# Sequence changes in a nanobody against soluble cytochrome b562

Target, soluble cytochrome b562: MKRLSSALLPLLAVLLTAPATARDLSEDMDMIAANYSAVLHADNPDTLKQALADMHAAAKDAREATPPKLRGQAPDSPQMQDYRRGIDTLLGQIEQAQTRVDHGDVQGAKQIAGHFKQTRDENHAKFR

Starting nanobody: EVQLVESGGGLVQAGGSLRLSCVASGIIVEDHTLAWYRQPPGNERDWVATITNNYRLYADSVKGRFTVSRDNAKNTLYLQMNSLEPEDTATYYCWDQDNDIWGQGTLVTVSS

This is the structural model for those sequences.
């Protein structure tokens, strides 16, 4: 008897996500702000993981946005590069906090999260 | 000066409902990120829900039972609490994230 029958393909799990439409920047910043509330005082690691994942996704989307103050600039202008650098700083902080939660260090994650609002606000003030 | 004043707490039996209010002055609630927290007796303060212009988020323990909302004409934040459980017993606080200002709290006691 041959084994030719049951191979193959689970192509299903991927899918019920609608195609991601880019949020505008204000929606991204609201998502970051809303999840910052959850991170600030949560002690449940699952709550922290979810909040950090949502913040990370919003910051990644914001990285590809054009701030209103920079509208009309080339995508590689120095001011656009500075904007993306500020978002990359925030992404790095979120990723550090994610690593802390993944290793069970809830308090270390919350300490890193204490810098999120300042980092976001400084970047936002420069380019809003 | 920014002030937040909570009200609506009280004693309620398990399975019951309450609506908490947080009346704001010195800010426009529509423009701010606002949240509800709660502090169970003898425990640390826990996040409950947050509202922004675009999003309403909830802690897993209250999803499906609690709803955060606001009435911009009254400059008031609300927390509708349904299907209350004894574990929901706490002092509930509202918080203005933008100014880092807290209300004084309102006590909710859920009896079995």

All structures and outcomes come from a prediction model and its scoring of the interface, not from measurement.

## CDR2 and neighbouring loops

The first mutant combines p.Tyr55Arg and p.Asp98Asn (numbered sequentially along the nanobody). Tyr55 rests on target Asp30 and Met31, while Asp98 grazes target Lys117. Computed binding goes down, and the starting design remains the current lead. No reliable pose emerges to show which swap is responsible.

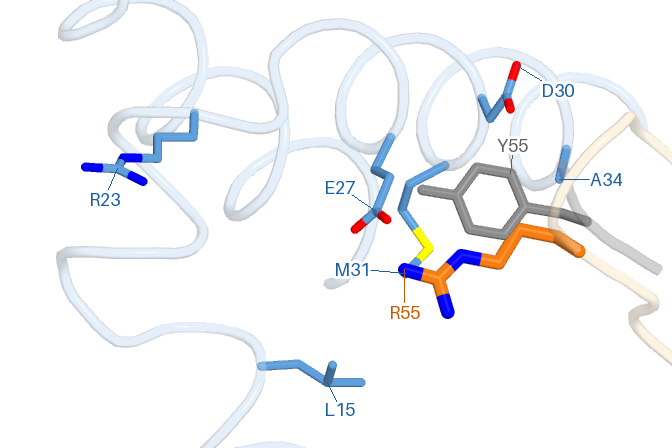
The p.Tyr55Arg swap, with the old side chain gray, the new one orange, and target residues including Asp30 and Met31 blue. Each close-up shows one of several predicted models, with close polar atoms joined by dashes; the text goes by what most predictions agree on, which may be fewer bonds.

Next come p.Asn53Glu and p.Asn54Ile. Asn53 just reaches target Asp30, whereas Asn54 hydrogen-bonds to it and also meets target Glu27. The pair is predicted to be harmless but is not kept. Ile54 retains the packing and backbone bond, losing the side-chain bond, and Glu53 brings a like charge near Asp30. A new bond from binder Thr52 to Asp30 may compensate.

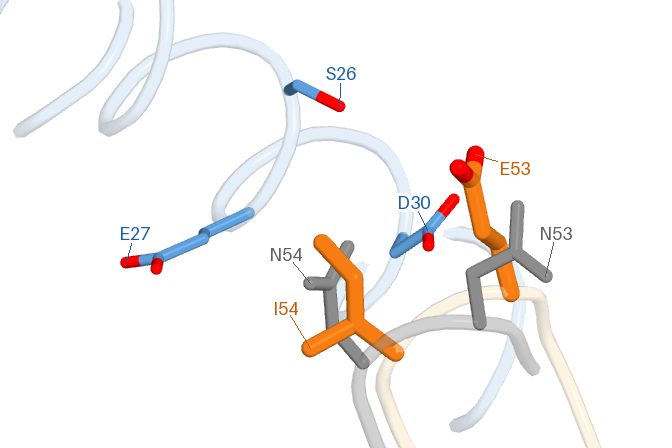
Swaps p.Asn53Glu and p.Asn54Ile beside target Glu27 and Asp30.

In CDR3, p.Gln97Met replaces a glutamine that touches target Tyr36 and hydrogen-bonds to target Ser37 and the Ala33 backbone. Computed binding holds about level, so glutamine stays. Met97 lies against target Ala33, Tyr36 and Lys117, with a backbone bond to Lys117, plausibly offsetting the lost polar contacts.

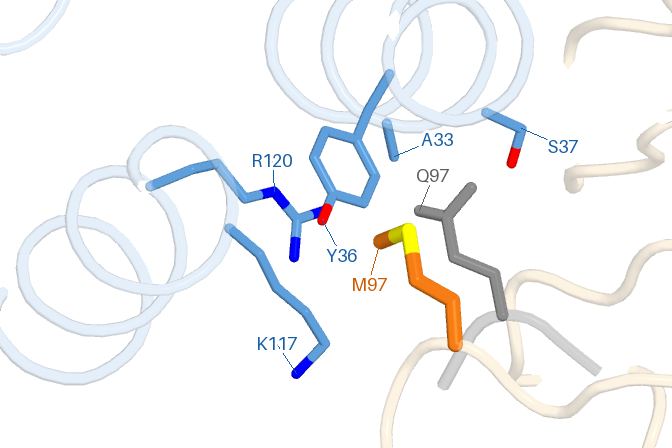
The p.Gln97Met swap among target Ala33, Tyr36, Ser37 and Lys117.

Both p.Thr50Tyr and p.Leu57Phe introduce rings into CDR2. Thr50 contacts target Ala34 and hydrogen-bonds to Ser37; Leu57 covers target Ala34 and Asn35. The mutant is far inferior by the score and cannot be placed confidently. The rings may be too bulky this close to the helix.

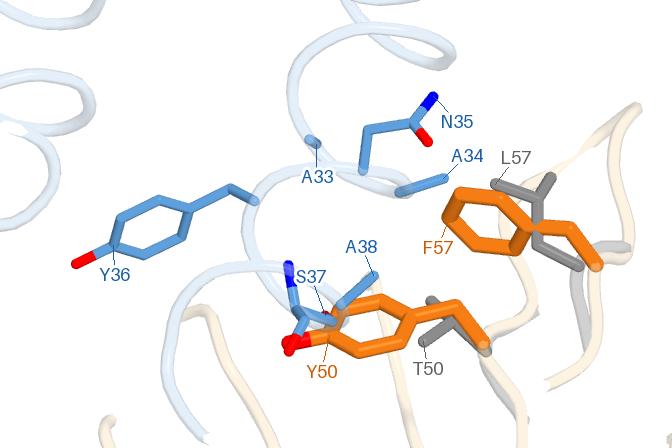
Swaps p.Thr50Tyr and p.Leu57Phe, overlaid on the earlier pose near target Ala34, Asn35 and Ser37.

Another mutant pairs p.Thr33Gly, at CDR1's contact with target Ala33, and p.Thr50Ile, at the bond to target Ser37. Computed binding falls sharply, leaving no dependable pose. Glycine offers no side chain for packing and isoleucine no hydroxyl; either loss could matter.

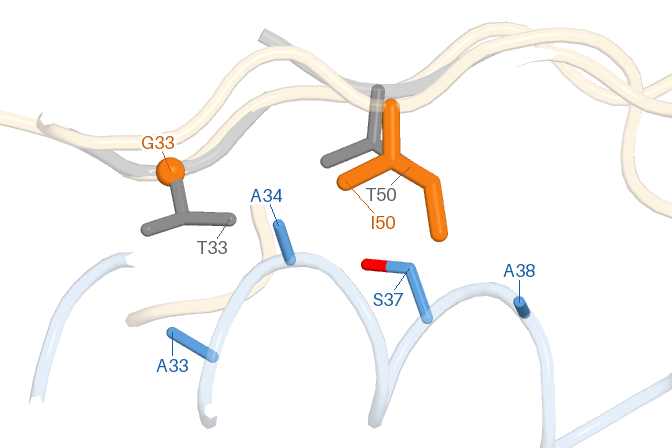
Swaps p.Thr33Gly and p.Thr50Ile on the earlier pose, with target Ala33, Ala34 and Ser37.

With p.Thr52Val and p.Asn54Asp, two neighbours of target Asp30 change. Thr52 touches it and target Ala34; Asn54 hydrogen-bonds to it and meets target Glu27. The pair is predicted to be helpful and joins the current lead. Val52 stays against Asp30, while Asp54 makes no stable contact. Binder Asn53 now bonds to Asp30 and binder Tyr55 reaches Ala34, suggesting that the loop settles more favorably.

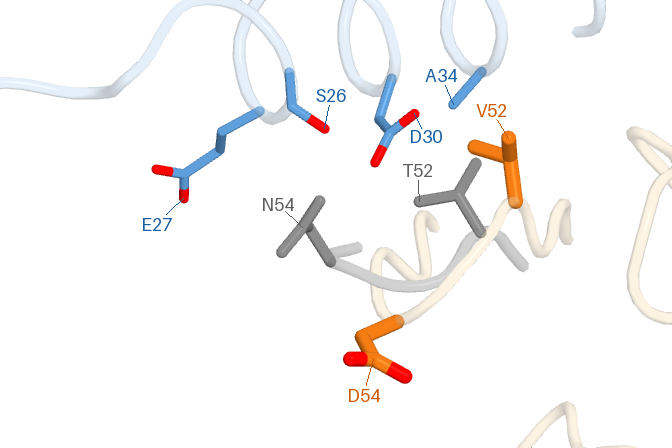
Swaps p.Thr52Val and p.Asn54Asp near target Glu27, Asp30 and Ala34.

The swaps p.Thr33Arg and p.Gln97Pro both alter contacts with target Ala33; Gln97 also engages target Tyr36 and Ser37. The prediction is strongly harmful, with no trustworthy pose. Arginine may crowd the helix, or proline may distort CDR3.

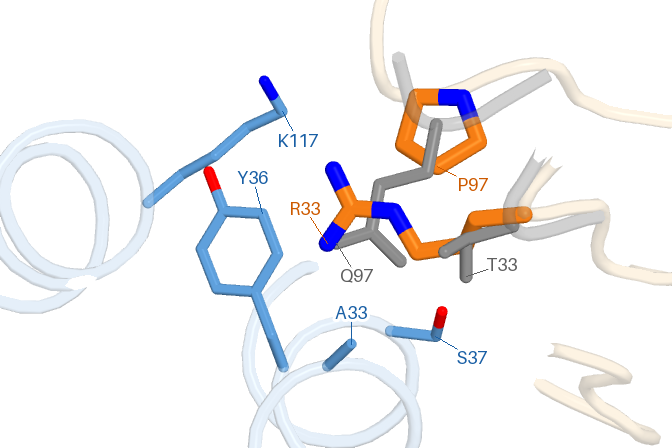
Swaps p.Thr33Arg and p.Gln97Pro on the earlier pose, beside target Ala33, Tyr36 and Ser37.

In CDR2, p.Asn53Thr replaces the new bonding partner of target Asp30, and p.Tyr55Trp enlarges the ring over target Asp30, Met31 and Ala34. Computed binding drops steeply. The pose is uncertain, but a lost bond or an ill-fitting ring could be responsible.

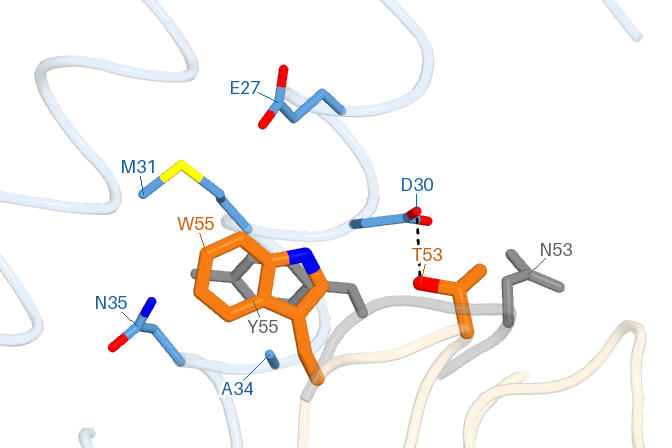
Swaps p.Asn53Thr and p.Tyr55Trp with target Asp30, Met31 and Ala34.

## CDR3 and the helix face around target Ser37

Alone, p.Asp98Asn neutralizes the residue that brushes target Lys117. It is predicted to be harmless and is not retained. Asn98 remains peripheral. Elsewhere, gains such as binder Trp95 against target His41 may balance binder Trp47 leaving target Ser37. This points to Arg55 as the first mutant's likelier problem, although the backgrounds differ.

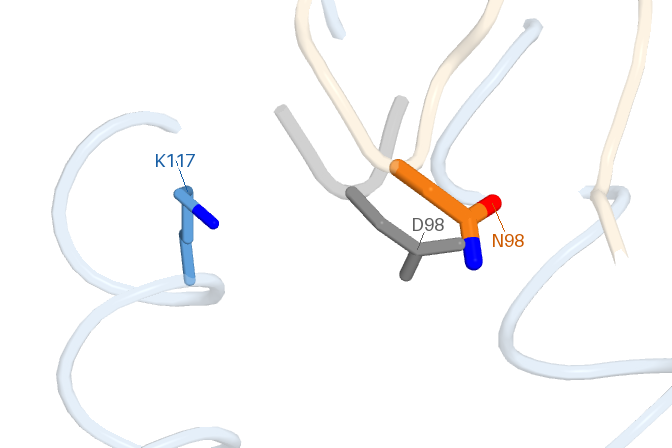
The p.Asp98Asn swap beside target Lys117.

The next mutant carries p.Ala35Gln, where alanine scarcely meets target Ser37, and p.Tyr55Phe, over target Asp30, Met31 and Ala34. By the score it is much inferior, and its placement is unreliable. Crowding by glutamine and loss of the tyrosine hydroxyl are both possible causes.

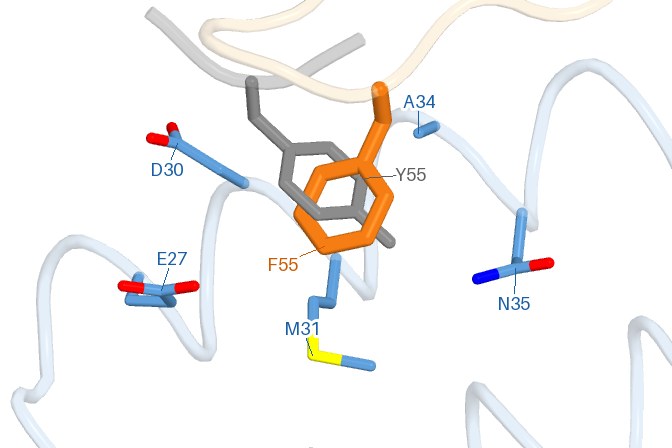
The p.Tyr55Phe swap near target Asp30, Met31 and Ala34.

Now p.Asp98Asn returns with p.Asn99Thr. Asp98 skims target Lys117, and Asn99 has no lasting contact. Computed binding goes up, and both swaps enter the current lead. Neither new residue steadily touches the target, but binder Glu44 meets target Asp43 and binder Gln97 bonds to the target's Ser37 backbone. The benefit appears indirect and may require Thr99.

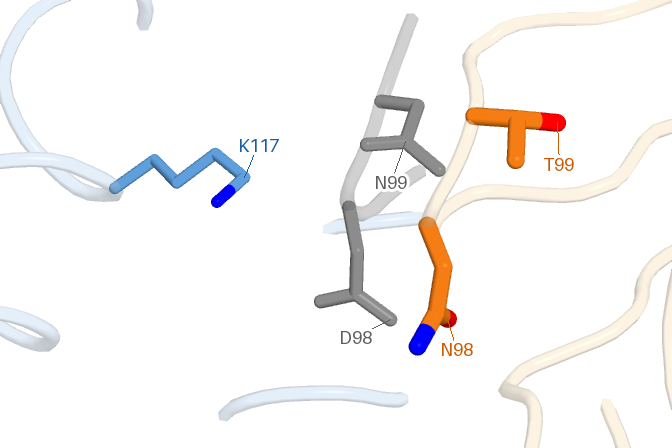
Swaps p.Asp98Asn and p.Asn99Thr with target Lys117.

Together, p.Thr50Asp and p.Asp100Pro replace the hydrogen-bond partners of target Ser37 and His41, respectively. They are predicted to be very harmful, and no convincing pose results. Burying a charge at position 50 or losing the His41 bond could explain this.

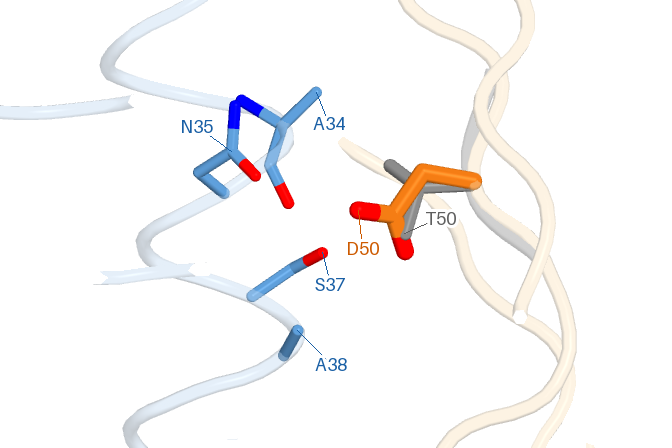
The p.Thr50Asp swap on the earlier pose, near target Ala34 and Ser37.

The p.Gln97Met swap recurs, with Gln97 now touching target Tyr36 and bonding to the Ser37 backbone. This mutant is superior by the score and becomes the current lead. Met97 nestles among target Ala33, Tyr36, Ser37 and Leu40, a largely nonpolar patch that probably suits its flexible, hydrophobic chain. Its earlier neutral result, without the Leu40 contact, suggests that the surrounding sequence matters.

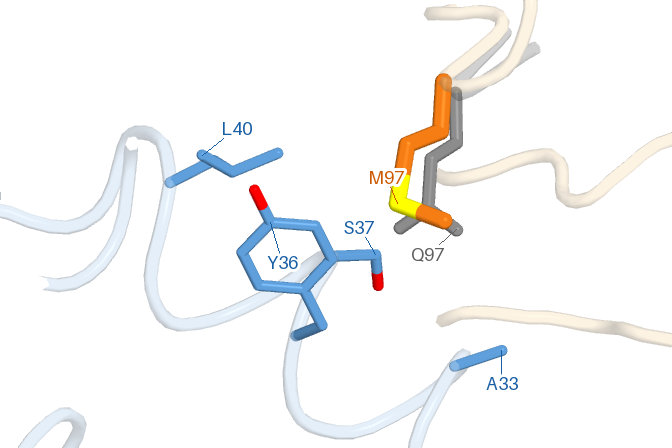
The p.Gln97Met swap among target Ala33, Tyr36, Ser37 and Leu40.

## CDR2 around target Ala34

The swaps p.Tyr55Leu and p.Leu57Tyr exchange side chains that together cover target Asp30, Met31, Ala34 and Asn35. Computed binding goes far down, with no credible pose. Composition is unchanged, so each site seems to care about shape.

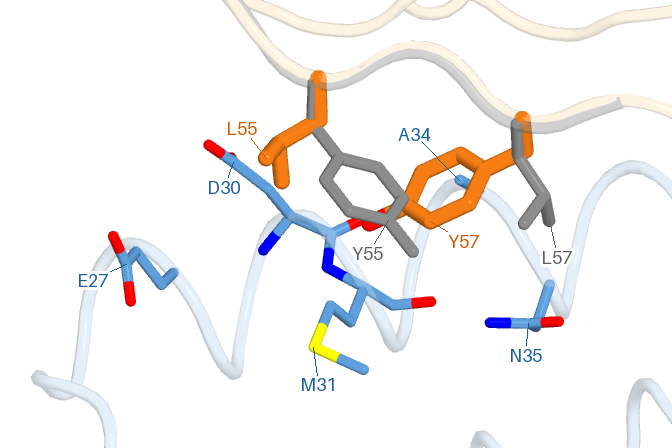
Swaps p.Tyr55Leu and p.Leu57Tyr on the earlier pose, with target Met31, Ala34 and Asn35.

Next, p.Thr50Asn alters the partner of target Ser37, and p.Leu57Val shortens the side chain on target Ala34 and Asn35. The result is markedly inferior by the score and lacks a reliable pose. Asparagine may not reproduce threonine's bonding geometry, and valine may fall short.

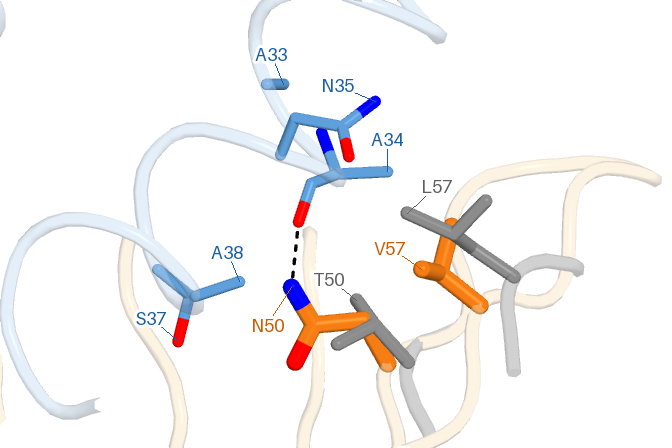
Swaps p.Thr50Asn and p.Leu57Val beside target Ala34, Asn35 and Ser37.

The same p.Leu57Val swap then accompanies p.Val52Thr, a reversion at the contact with target Asp30. The pair is predicted to be highly harmful. Thr52 still touches Asp30, but Val57 keeps only target Ala34, and binder Asp100 loses its bond to target His41. Reduced reach toward target Asn35 may contribute, though neither swap is isolated.

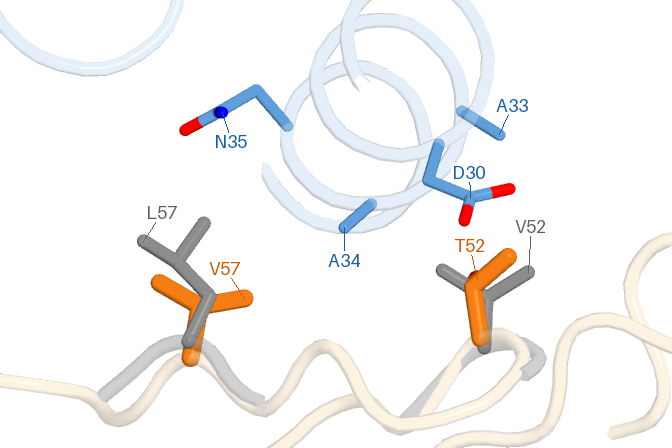
Swaps p.Val52Thr and p.Leu57Val near target Asp30, Ala34 and Asn35.

With p.Thr50Tyr and p.Val52Arg, large side chains replace compact ones facing target Ala34, Ser37 and Asp30. A large fall in computed binding follows. The pose is unresolved, so crowding against the helix is only a plausible cause.

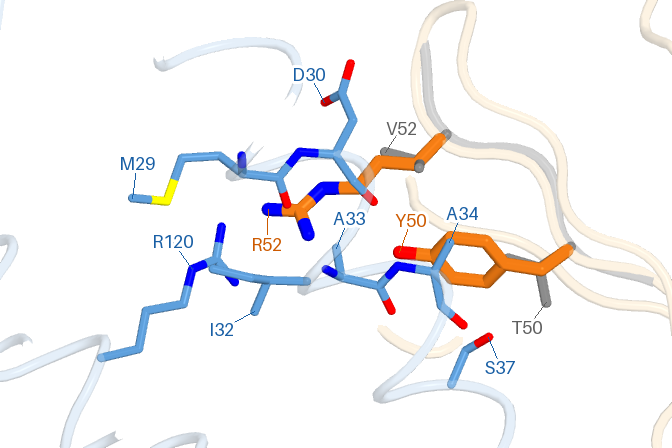
Swaps p.Thr50Tyr and p.Val52Arg on the earlier pose, with target Asp30, Ala34 and Ser37.

On its own, p.Tyr55Trp changes the ring spanning target Asp30, Met31 and Ala34. The mutant is far inferior by the score. Trp55 touches only Met31, and the bond from binder Asp100 to target His41 disappears, suggesting that the larger ring shifts the nanobody.

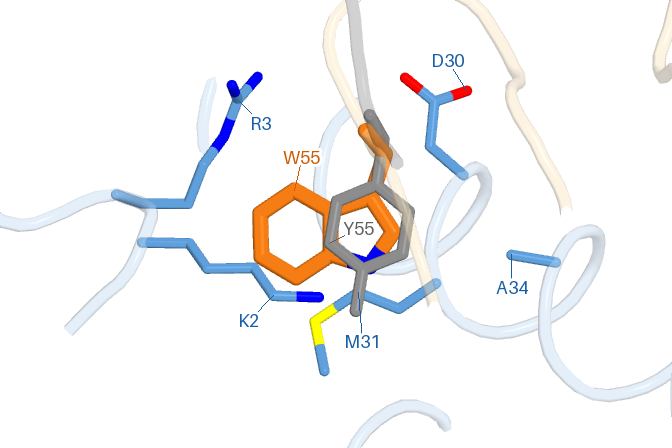
The p.Tyr55Trp swap beside target Asp30, Met31 and Ala34.

## The whole interface

The best design carries p.Thr52Val, p.Asn54Asp, p.Gln97Met, p.Asp98Asn and p.Asn99Thr. It is far superior to the start by the score, and its interface is confidently predicted.

Final nanobody: EVQLVESGGGLVQAGGSLRLSCVASGIIVEDHTLAWYRQPPGNERDWVATIVNDYRLYADSVKGRFTVSRDNAKNTLYLQMNSLEPEDTATYYCWDMNTDIWGQGTLVTVSS

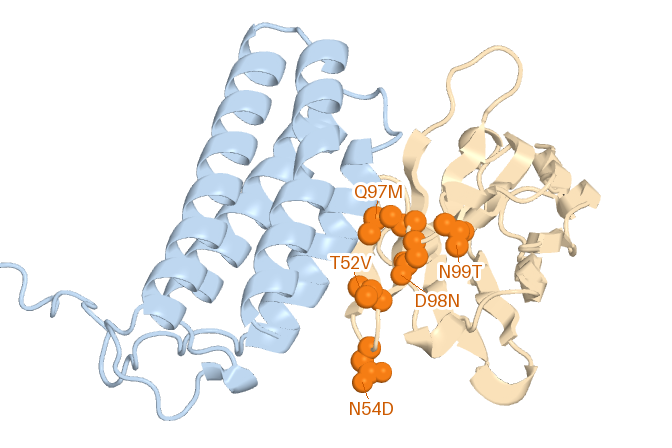
The final complex, with the target pale blue, the nanobody pale orange and the changed side chains as orange spheres.

The predictions favor a close CDR2 fit along the target helix from Asp30 to Ser37. On the binder, that means a small hydroxyl-bearing Thr50 for target Ser37, compact Val52 and hydrogen-bonding Asn53 at target Asp30, Tyr55 across target Asp30, Met31 and Ala34, and Leu57 reaching target Asn35. In CDR3, they favor flexible, hydrophobic Met97 against target Tyr36 and Leu40. Binder Tyr37, Trp95 and Trp102 surround target His41 with aromatic rings while binder Asp100 hydrogen-bonds to it, although none is tested individually.

The predictions disfavor tryptophan at binder position 55. With less certainty, because the swaps come in pairs, they also argue against other replacements of Tyr55, changes to Thr50 or Leu57, and proline at CDR3 contacts.